Biochemist: This site on the peroxiredoxin from Methylacidiphilum mixes greasy side chains with acidic groups and exposed backbone. A binder has to cover the first without stranding the others away from water or a hydrogen-bond partner. How does a nanobody manage that?

The target sequence is: MIKILTFILTVSRQSSRYQQFLEKLFFYHNQGYQIYIFCLDEGVKEIESLATLAEGVHVLGCAYANQARSLPVIEKATYGGLGLLADLIFGSDLIMAF

The starting nanobody is: QVQLQESGGGSVQAGGSLTLSCAASGYTFSLYAMGWFRQAPGKENEGVAAISASGVLTTYADSVKGRFTISRDNAKDTVYLRMNSLKPEDTAIYYCASGRGRLNLLYGFDYWGQGTQVTVSS

Predicted structure:
């Protein structure tokens, strides 16, 4: 059975919620989930560090939020808007927001 | 009227490669997930691979991971299955399917093609 988990990440490492996100990320990755992380708002600040984390962890970001913060476009990440997020939500077995 | 038409099937020796295509018409292809399923003689239908509407999410059965690649071209309303390192156990009728469901390879696919035969000999 294929298990897909999408995280919606709205905070950076400056938030206490970021540690909670990481704990869930590693827990479900160890359970064999295929993981997607859609970063928006302040979460786009974490795309670069998350993009190289591990095999089976896929990082995506809100293009608008990334550009508004003058952040670089990371080659390994996929960028888009609400349509991309909707695609992830409909395609996933589990959704968690931070 | 939704129509899905597979092509690219055929016979190949073990270790060979084939690419299946599925042309879609009669609906807004880019809003739908696509999948490939197969049925071998005497066996139940099984999911092989699926791809989300945007193409960002893909899933594969464990038996084909690393050997098969699903892709889509929303400008051509076509989904593909590139099959490498083929084995005799990959012999089956391959069906293209379309739906709005999850990519878990079990359910949520409402429209089905007629199938194309793939035969892999040793």
């Amino acid at each position: 059975m294929i298990k897909i988990l999408t995280f919606i990440l709205t905070v950076s490492r400056q938030s206490s919620r970021y540690q909670q996100f990481l704990e869930k990320l590693f827990f479900y990755h160890n359970q064999g989930y295929q993981i997607y992380i859609f970063c928006l708002d302040e979460g786009v600040k974490e795309i670069e560090s998350l993009a190289t984390l591990a095999e089976g962890v896929h990082v995506l970001g809100c293009a608008y939020a990334n550009q508004a913060r003058s952040l670089p476009v990371i080659e390994k990440a996929t960028y888009g808007g609400l349509g991309l997020l909707a695609d992830l939500i409909f395609g996933s077995d589990l959704i968690m927001a931070f | 009227q939704v129509q899905l038409q597979e092509s690219g099937g055929g016979s190949v020796q073990a270790g060979g490669s084939l690419t299946l295509s599925c042309a879609a018409s009669g609906y807004t292809f880019s809003l739908y997930a696509m999948g490939w399923f197969r049925q071998a003689p005497g066996k139940e239908n099984e999911g092989v691979a699926a791809i989300s509407a945007s193409g960002v999410l893909t899933t594969y059965a464990d038996s084909v991971k690393g050997r098969f690649t699903i892709s889509r071209d929303n400008a051509k309303d076509t989904v593909y299955l590139r099959m490498n390192s083929l084995k005799p156990e990959d012999t089956a009728i391959y069906y293209c399917a379309s739906g709005r469901g999850r990519l878990n390879l079990l359910y949520g696919f409402d429209y089905w093609g007629q199938g194309t035969q793939v035969t892999v000999s040793s």

Structural biologist: Every structure and binding outcome here comes from computation, with no experimental measurement behind it. Numbering is sequential along each chain, rather than by an antibody scheme.

At the start, the binder's CDR2 loop makes most of the contacts. Its Ser52, Ala53 and Ser54 hydrogen-bond to Asp87 on a target helix, while its Val56, Leu57 and Thr59 cover hydrophobic surface. From CDR3, Leu105 touches target Ile2 and Leu106 touches target Met1. Each round is compared with the incumbent, the best design so far.

Biochemist: What happens with T59K?

Structural biologist: Computed binding goes down, and the starting design stays. Binder Thr59 rests against target Ile2 and Ile4, whereas the lysine variant cannot be placed reliably. A long, charged side chain probably suits those isoleucines poorly.

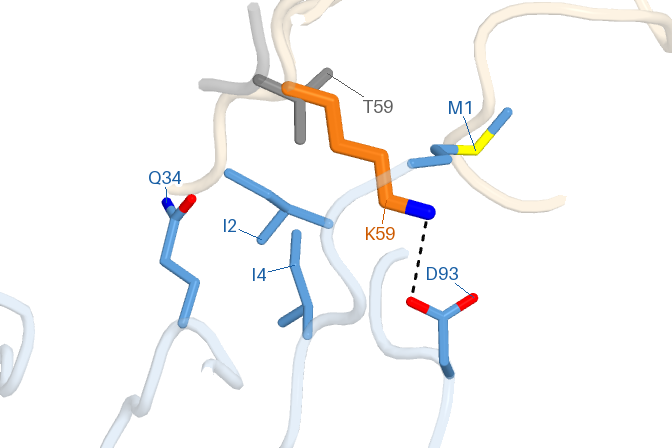
T59K near target Met1, Ile2 and Ile4, with the old side chain gray, the new one orange and target residues blue. Each close-up shows one of several predicted models, with close polar atoms joined by dashes; some don't hold up in repeat predictions, and the text doesn't count them.

Biochemist: And R102Y, in CDR3?

Structural biologist: It is predicted to be damaging and is dropped. Binder Arg102 only grazes the target from Phe90 to Asp93, and with tyrosine the binding geometry is uncertain. Losing a positive charge near that aspartate may matter, though such light contact is thin evidence.

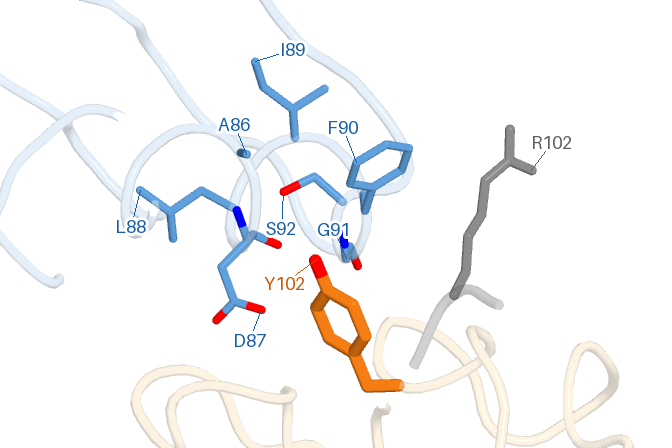
R102Y laid onto the earlier design's pose, beside target residues Ala86 through Ser92.

Biochemist: What does S54G do in CDR2?

Structural biologist: Computed binding goes up, giving a new incumbent. Binder Ser54 hydrogen-bonds to target Asp87 through both side chain and backbone, and glycine keeps only the backbone bond. However, binder Gly55 and Val56 add their own backbone bonds to that aspartate, and the valine also leans against it. Glycine's flexibility may let the turn wrap around the acid.

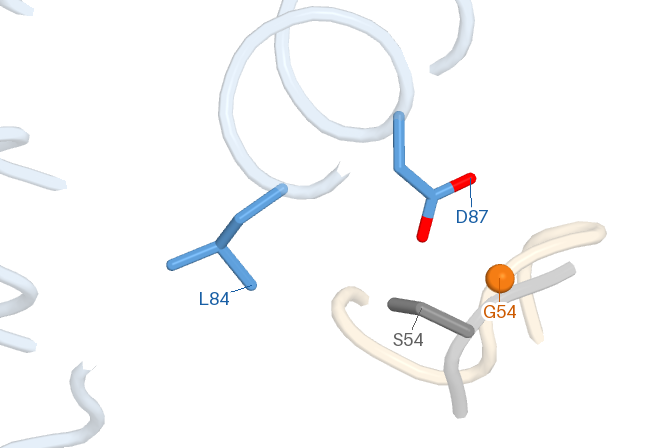
S54G with target Leu84 and Asp87.

Biochemist: How about L31T, over in CDR1?

Structural biologist: Computed binding goes up sharply, and the substitution is kept. Neither leucine nor threonine has a lasting contact with the target here. The only gain is that binder Leu105 regains its starting contact with target Ile2, which hardly explains so large an effect.

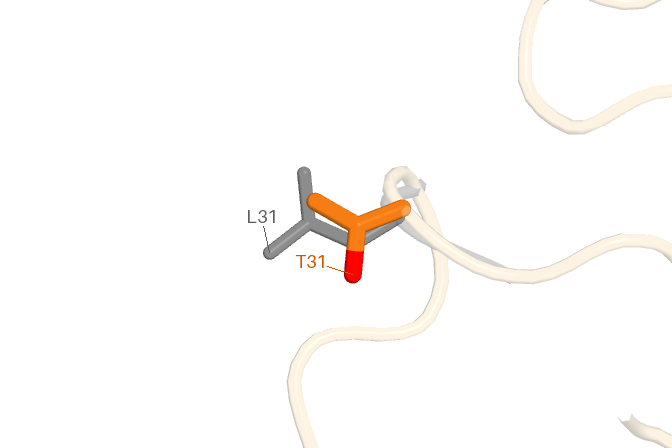
L31T, with no target residue close enough to be drawn.

Biochemist: What comes of pairing A53R with L106W?

Structural biologist: The pair is predicted to be very damaging, so the incumbent stands. In CDR2, Ala53's backbone bond to target Asp87 gives way to an arginine lying against target Phe90. In CDR3, tryptophan loses Leu106's contact with target Met1. Binder Leu105 also leaves target Ile2, although binder Asn104 gains hydrogen bonds to the target's Ile2 backbone and Asp93. The added bulk may shift both loops, but neither substitution can be blamed alone.

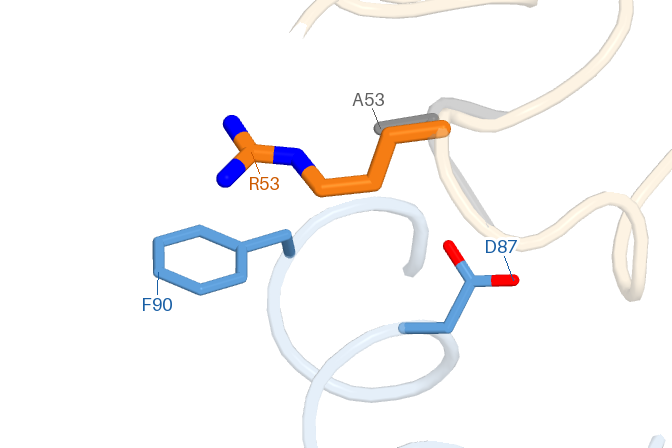
A53R with target Asp87 and Phe90.

Biochemist: What about S52Q?

Structural biologist: Computed binding goes down steeply, and the variant is set aside. Binder Ser52 hydrogen-bonds to target Asp87, while the glutamine version finds no dependable arrangement on the target. In this sequence, the longer side chain may be hard to fit around the aspartate.

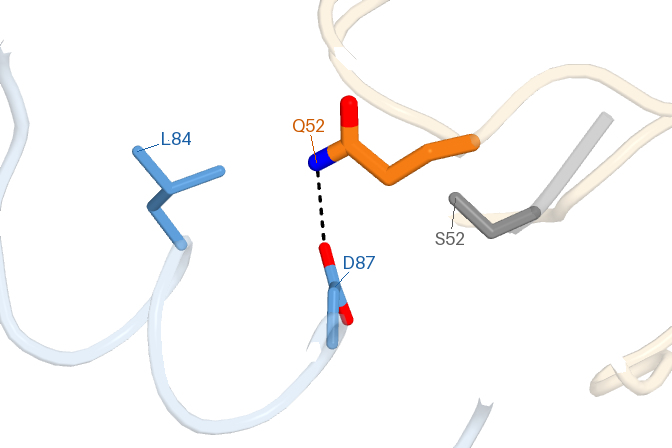
S52Q with target Leu84 and Asp87.

Biochemist: And S52Q together with L105Y?

Structural biologist: That combination is predicted to be advantageous, and both enter the incumbent. Binder Gln52 lies against target Asp87 and bonds to its backbone, while binder Gly55 and Val56 release that residue. In CDR3, Tyr105 gives up the leucine's contact with target Ile2. Meanwhile, binder Ala50 and Thr59 reach target Met1, and the threonine bonds to the backbone of target Ile2.

The grip seems to shift toward the target's N-terminus. Only L105Y separates this round from the previous one, so it helps when Gln52 is present, presumably indirectly, since the tyrosine has no stable target contact.

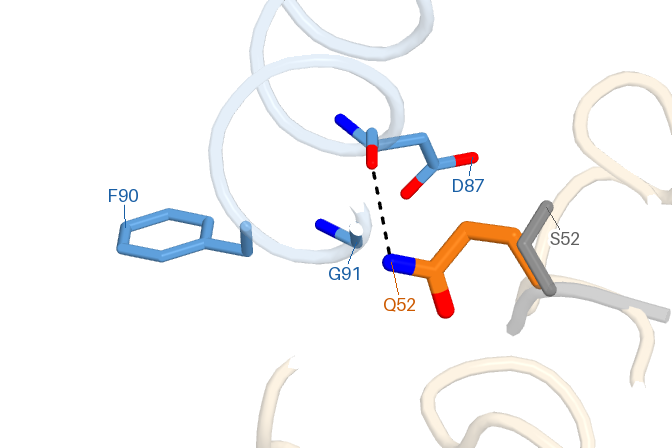
S52Q with target Asp87, Phe90 and Gly91.

Biochemist: V56L adds one carbon in CDR2. How does it fare?

Structural biologist: Computed binding goes down a long way, so valine stays. Binder Val56 touches target Leu84, and leucine reaches target Leu60 and Leu88 as well. But binder Gly54 loses its backbone bond to target Asp87, and binder Leu103 loses both its backbone bond and its packing with target Gly91. The larger side chain may prop the surfaces apart, gaining hydrophobic contact at the cost of hydrogen bonds.

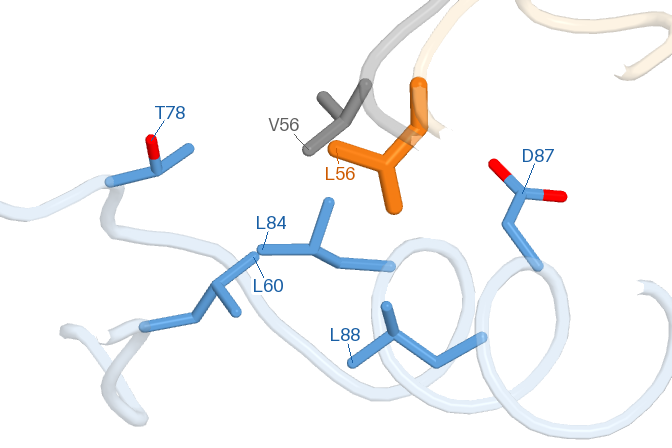
V56L with target Leu60, Leu84, Asp87 and Leu88.

Biochemist: What about T58L with T59V?

Structural biologist: They are predicted to be strongly damaging and are not kept. In the incumbent, binder Thr58 bonds through its backbone to target Gln34 and Tyr36. Binder Thr59 touches target Met1 and Ile4 and bonds to the backbone of target Ile2. The variant has no trustworthy placement. Valine has threonine's shape without its hydroxyl, so losing the Ile2 bond is a plausible cause, though this round does not isolate it.

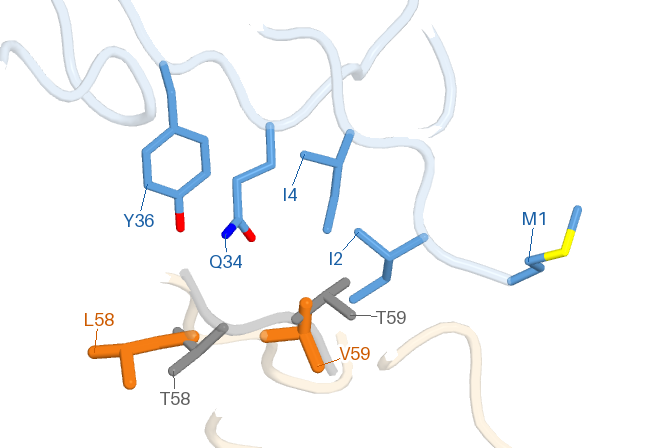
T59V and T58L with target Met1, Ile2, Ile4, Gln34 and Tyr36.

Biochemist: How do L57N, R100K and R102S do together?

Structural biologist: Computed binding goes down heavily, and all are discarded. Binder Leu57 sits among target Ile4, Tyr36, Leu88 and Gly91, where strands meet a helix. In CDR3, Arg100 makes no consistent contact and Arg102 only a glancing one. I suspect the polar asparagine in that greasy patch, but the changes come together and the variant's position is unresolved.

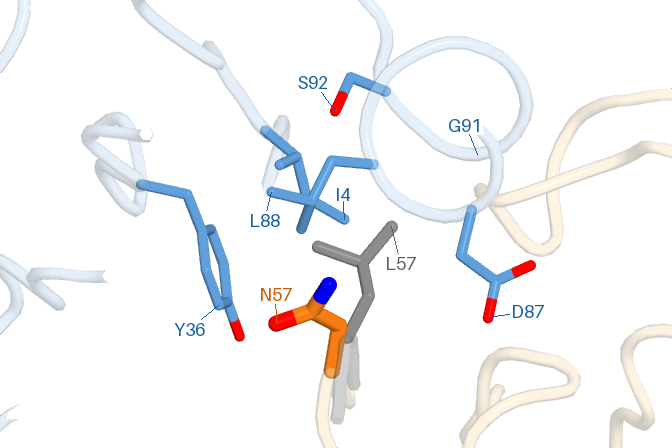
L57N laid onto the earlier design's pose, among target Ile4, Tyr36, Leu88 and Gly91.

Biochemist: And Q52S, G54T and Y107K?

Structural biologist: The set is predicted to be tolerated, with essentially no change, so the incumbent remains. Binder Ser52 replaces glutamine's packing and bond to the target Asp87 backbone with its own hydrogen bond to that residue. Binder Thr54 keeps glycine's backbone bond to the aspartate and adds a side-chain bond and packing, and binder Ala53 gains a backbone bond there too. CDR3 position 107 has no persistent contact either way. These may be comparable ways of holding one acid.

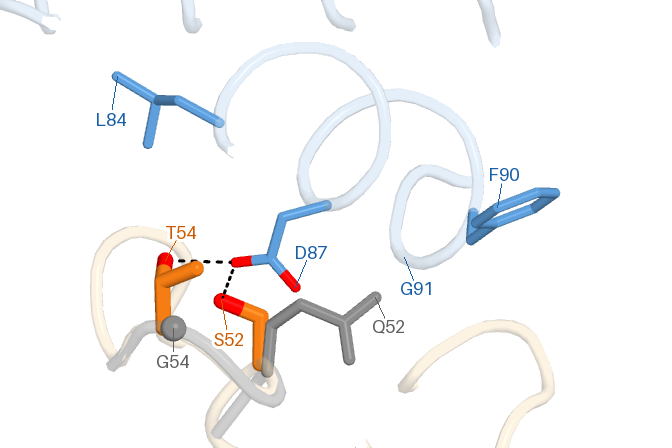
G54T and Q52S with target Leu84, Asp87, Phe90 and Gly91.

Biochemist: What follows from L103I and N104Y in CDR3?

Structural biologist: Computed binding goes down sharply, and neither is retained. Binder Leu103 lies against target Gly91, with a hydrogen bond between their backbones. Binder Asn104 bonds to target Asp93 and to the backbone of target Met1 and Ile2. No convincing complex emerges for the variant. Tyrosine probably cannot reproduce the small amide's network, and isoleucine's branching could disturb the backbone pairing.

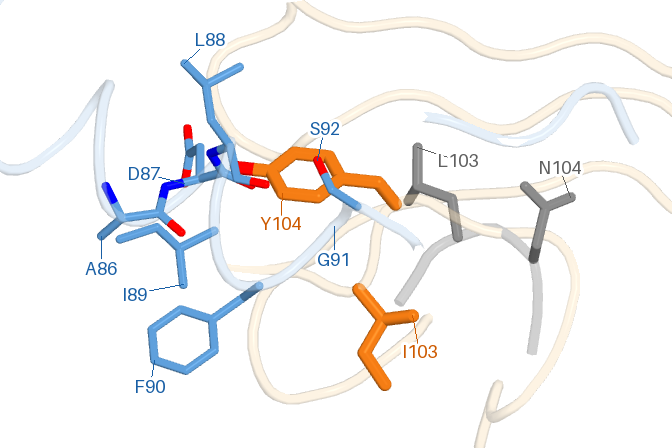
N104Y and L103I laid onto the earlier design's pose, beside target residues Ala86 through Ser92.

Biochemist: What does A50Y do?

Structural biologist: It is predicted to be severely damaging, so alanine stays. Binder Ala50, at the start of CDR2, sets its methyl against target Met1. With tyrosine, the nanobody has no well-defined placement, suggesting too little room for a ring.

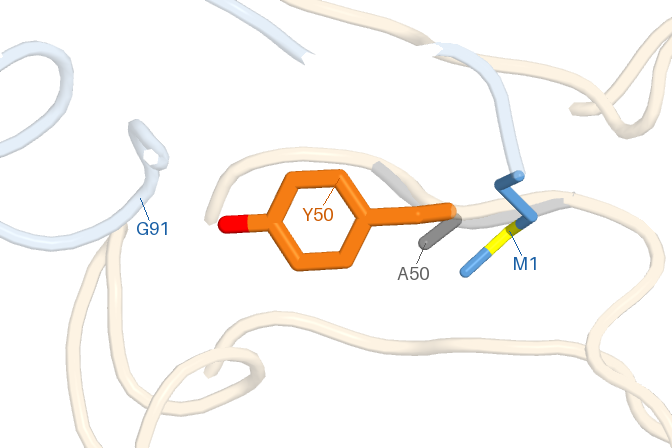
A50Y laid onto the earlier design's pose, with target Met1 and Gly91.

Biochemist: How about G54T, T58L and L106I?

Structural biologist: Computed binding goes up, and all three join the incumbent. Binder Thr54 adds a hydroxyl bond and packing to the backbone bond that glycine makes with target Asp87. Binder Leu58 preserves the bonds to target Gln34 and Tyr36, which use only its backbone. CDR3 position 106 has no regular contact before or after, and binder Gln52 gains contact with target Gly91. Thr54 offers the most visible explanation, but the credit belongs to the set. Leu58's acceptance here also casts more suspicion on T59V in the earlier pair.

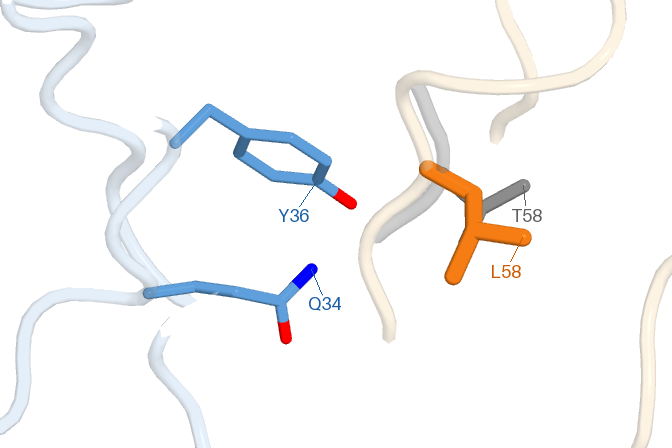
T58L with target Gln34 and Tyr36.

Biochemist: What happens with A53V and T54D?

Structural biologist: The pair is predicted to be highly damaging and is dropped. Binder Ala53 merely brushes target Asp87, whereas binder Thr54 hydrogen-bonds to it. The variant's geometry is unreliable, but putting a carboxylate beside another should bring repulsion and remove a donor. Valine's bulk could contribute too.

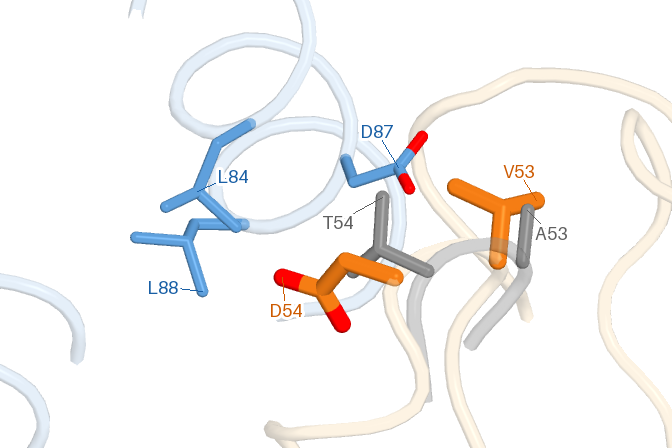
T54D and A53V laid onto the earlier design's pose, with target Leu84, Asp87 and Leu88.

Biochemist: T59S and L103A both shorten side chains. What is the result?

Structural biologist: Computed binding goes down greatly, leaving the incumbent in place. Binder Ser59 only skims target Ile4, without threonine's hold on target Met1 and Ile2. Binder Ala103 scarcely reaches target Phe90 and Gly91 and loses the backbone bond. Elsewhere, binder Ala50 leaves target Met1, binder Asp62 leaves target Ile2, and binder Gln52 loses its bond to the target Asp87 backbone. The missing carbons may be needed to seat the polar groups against their partners.

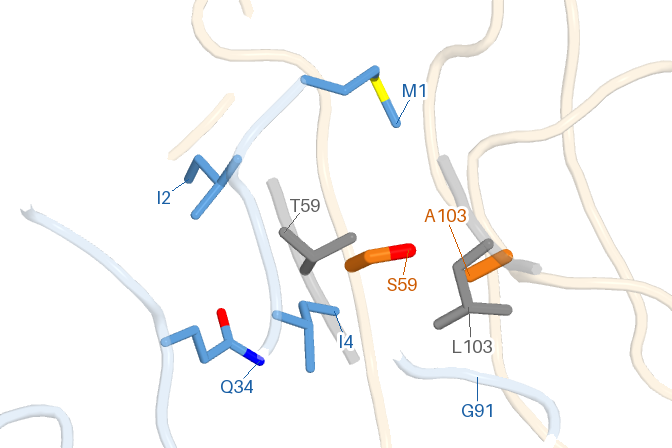
T59S and L103A with target Met1, Ile2, Ile4 and Gly91.

Biochemist: And L57P?

Structural biologist: Proline is predicted to be very damaging and is rejected. Binder Leu57 fills the patch around target Ile4, Tyr36 and Leu88, and the variant yields no credible binding mode. Proline has less reach and restricts the backbone, so both packing and CDR2 shape could suffer.

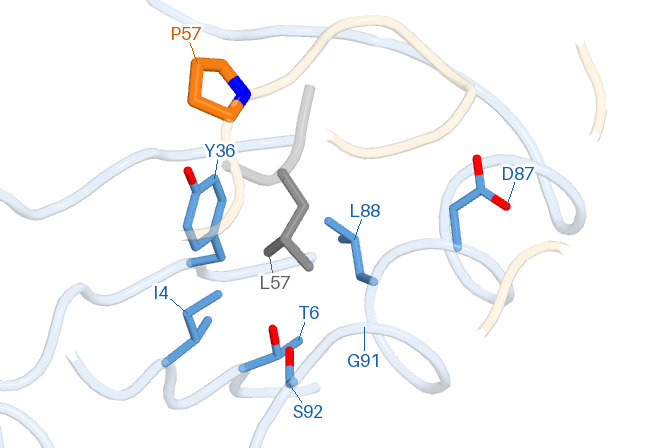
L57P laid onto the earlier design's pose, among target Ile4, Tyr36, Leu88 and Gly91.

Biochemist: What about L103N?

Structural biologist: Computed binding goes down steeply, and leucine stays. Asparagine could in principle keep binder Leu103's backbone bond to target Gly91, yet the complex becomes uncertain. As the two are similar in size, leucine's hydrophobic character probably helps hold CDR3 there.

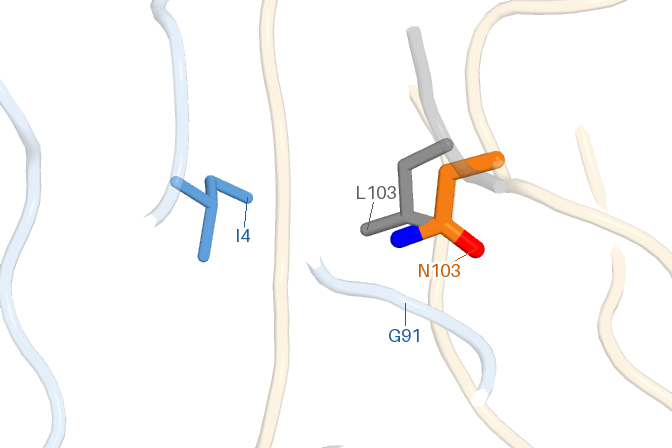
L103N with target Ile4 and Gly91.

Biochemist: How do Q52D and L58I fare?

Structural biologist: They are predicted to be strongly damaging, and the incumbent is unchanged. Binder Gln52 bonds to the backbone of target Asp87, and binder Leu58 to target Gln34 and Tyr36, but the variant cannot be positioned with confidence. Aspartate lacks glutamine's donor and may repel the target's acid. An effect of isoleucine's branching cannot be excluded.

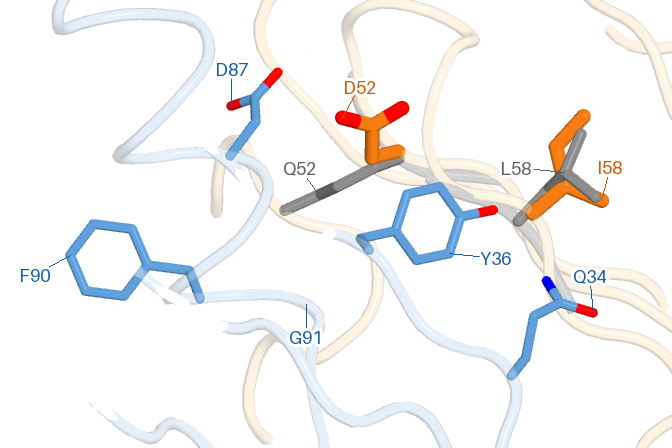
Q52D and L58I laid onto the earlier design's pose, with target Gln34, Tyr36, Asp87 and Gly91.

Biochemist: Which design is best overall?

Structural biologist: The one carrying L31T, S52Q, S54T, T58L, L105Y and L106I, with position 54 arriving by way of glycine. Its computed binding is far above that of the start, and its interface is confidently predicted.

Its sequence is: QVQLQESGGGSVQAGGSLTLSCAASGYTFSTYAMGWFRQAPGKENEGVAAIQATGVLLTYADSVKGRFTISRDNAKDTVYLRMNSLKPEDTAIYYCASGRGRLNYIYGFDYWGQGTQVTVSS

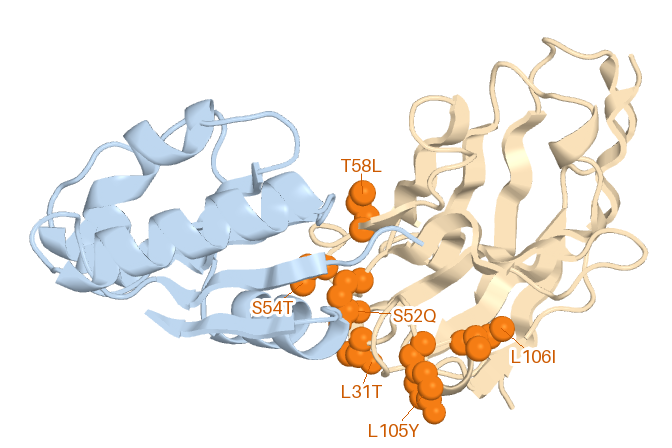
The whole final complex, with the target pale blue, the binder pale orange and side chains that differ from the start as orange spheres.

Biochemist: So what does this target want from a binder?

Structural biologist: Around target Asp87, the predictions favor neutral hydrogen-bond donors, such as binder Thr54 and either serine or glutamine at 52, with glutamine favored only alongside Tyr105. For the hydrophobic patch, they favor binder Leu57 with the smaller Val56 beside it. At the target's N-terminus, they favor a compact binder Ala50 and a Thr59 that supplies both methyl and hydroxyl. Binder position 58 works through its backbone and accepts threonine or leucine. In CDR3, they favor Leu103 against target Gly91 and Asn104 bridging the target's N-terminus and Asp93. Binder Thr31 is also preferred, for reasons the contacts leave open.

The predictions argue against acids near target Asp87, extra bulk at binder positions 50 and 56, lysine at 59, and replacing the leucines at 57 and 103, though the evidence on acids comes from combined substitutions. Above all, they favor packing that leaves the neighboring backbone hydrogen bonds intact.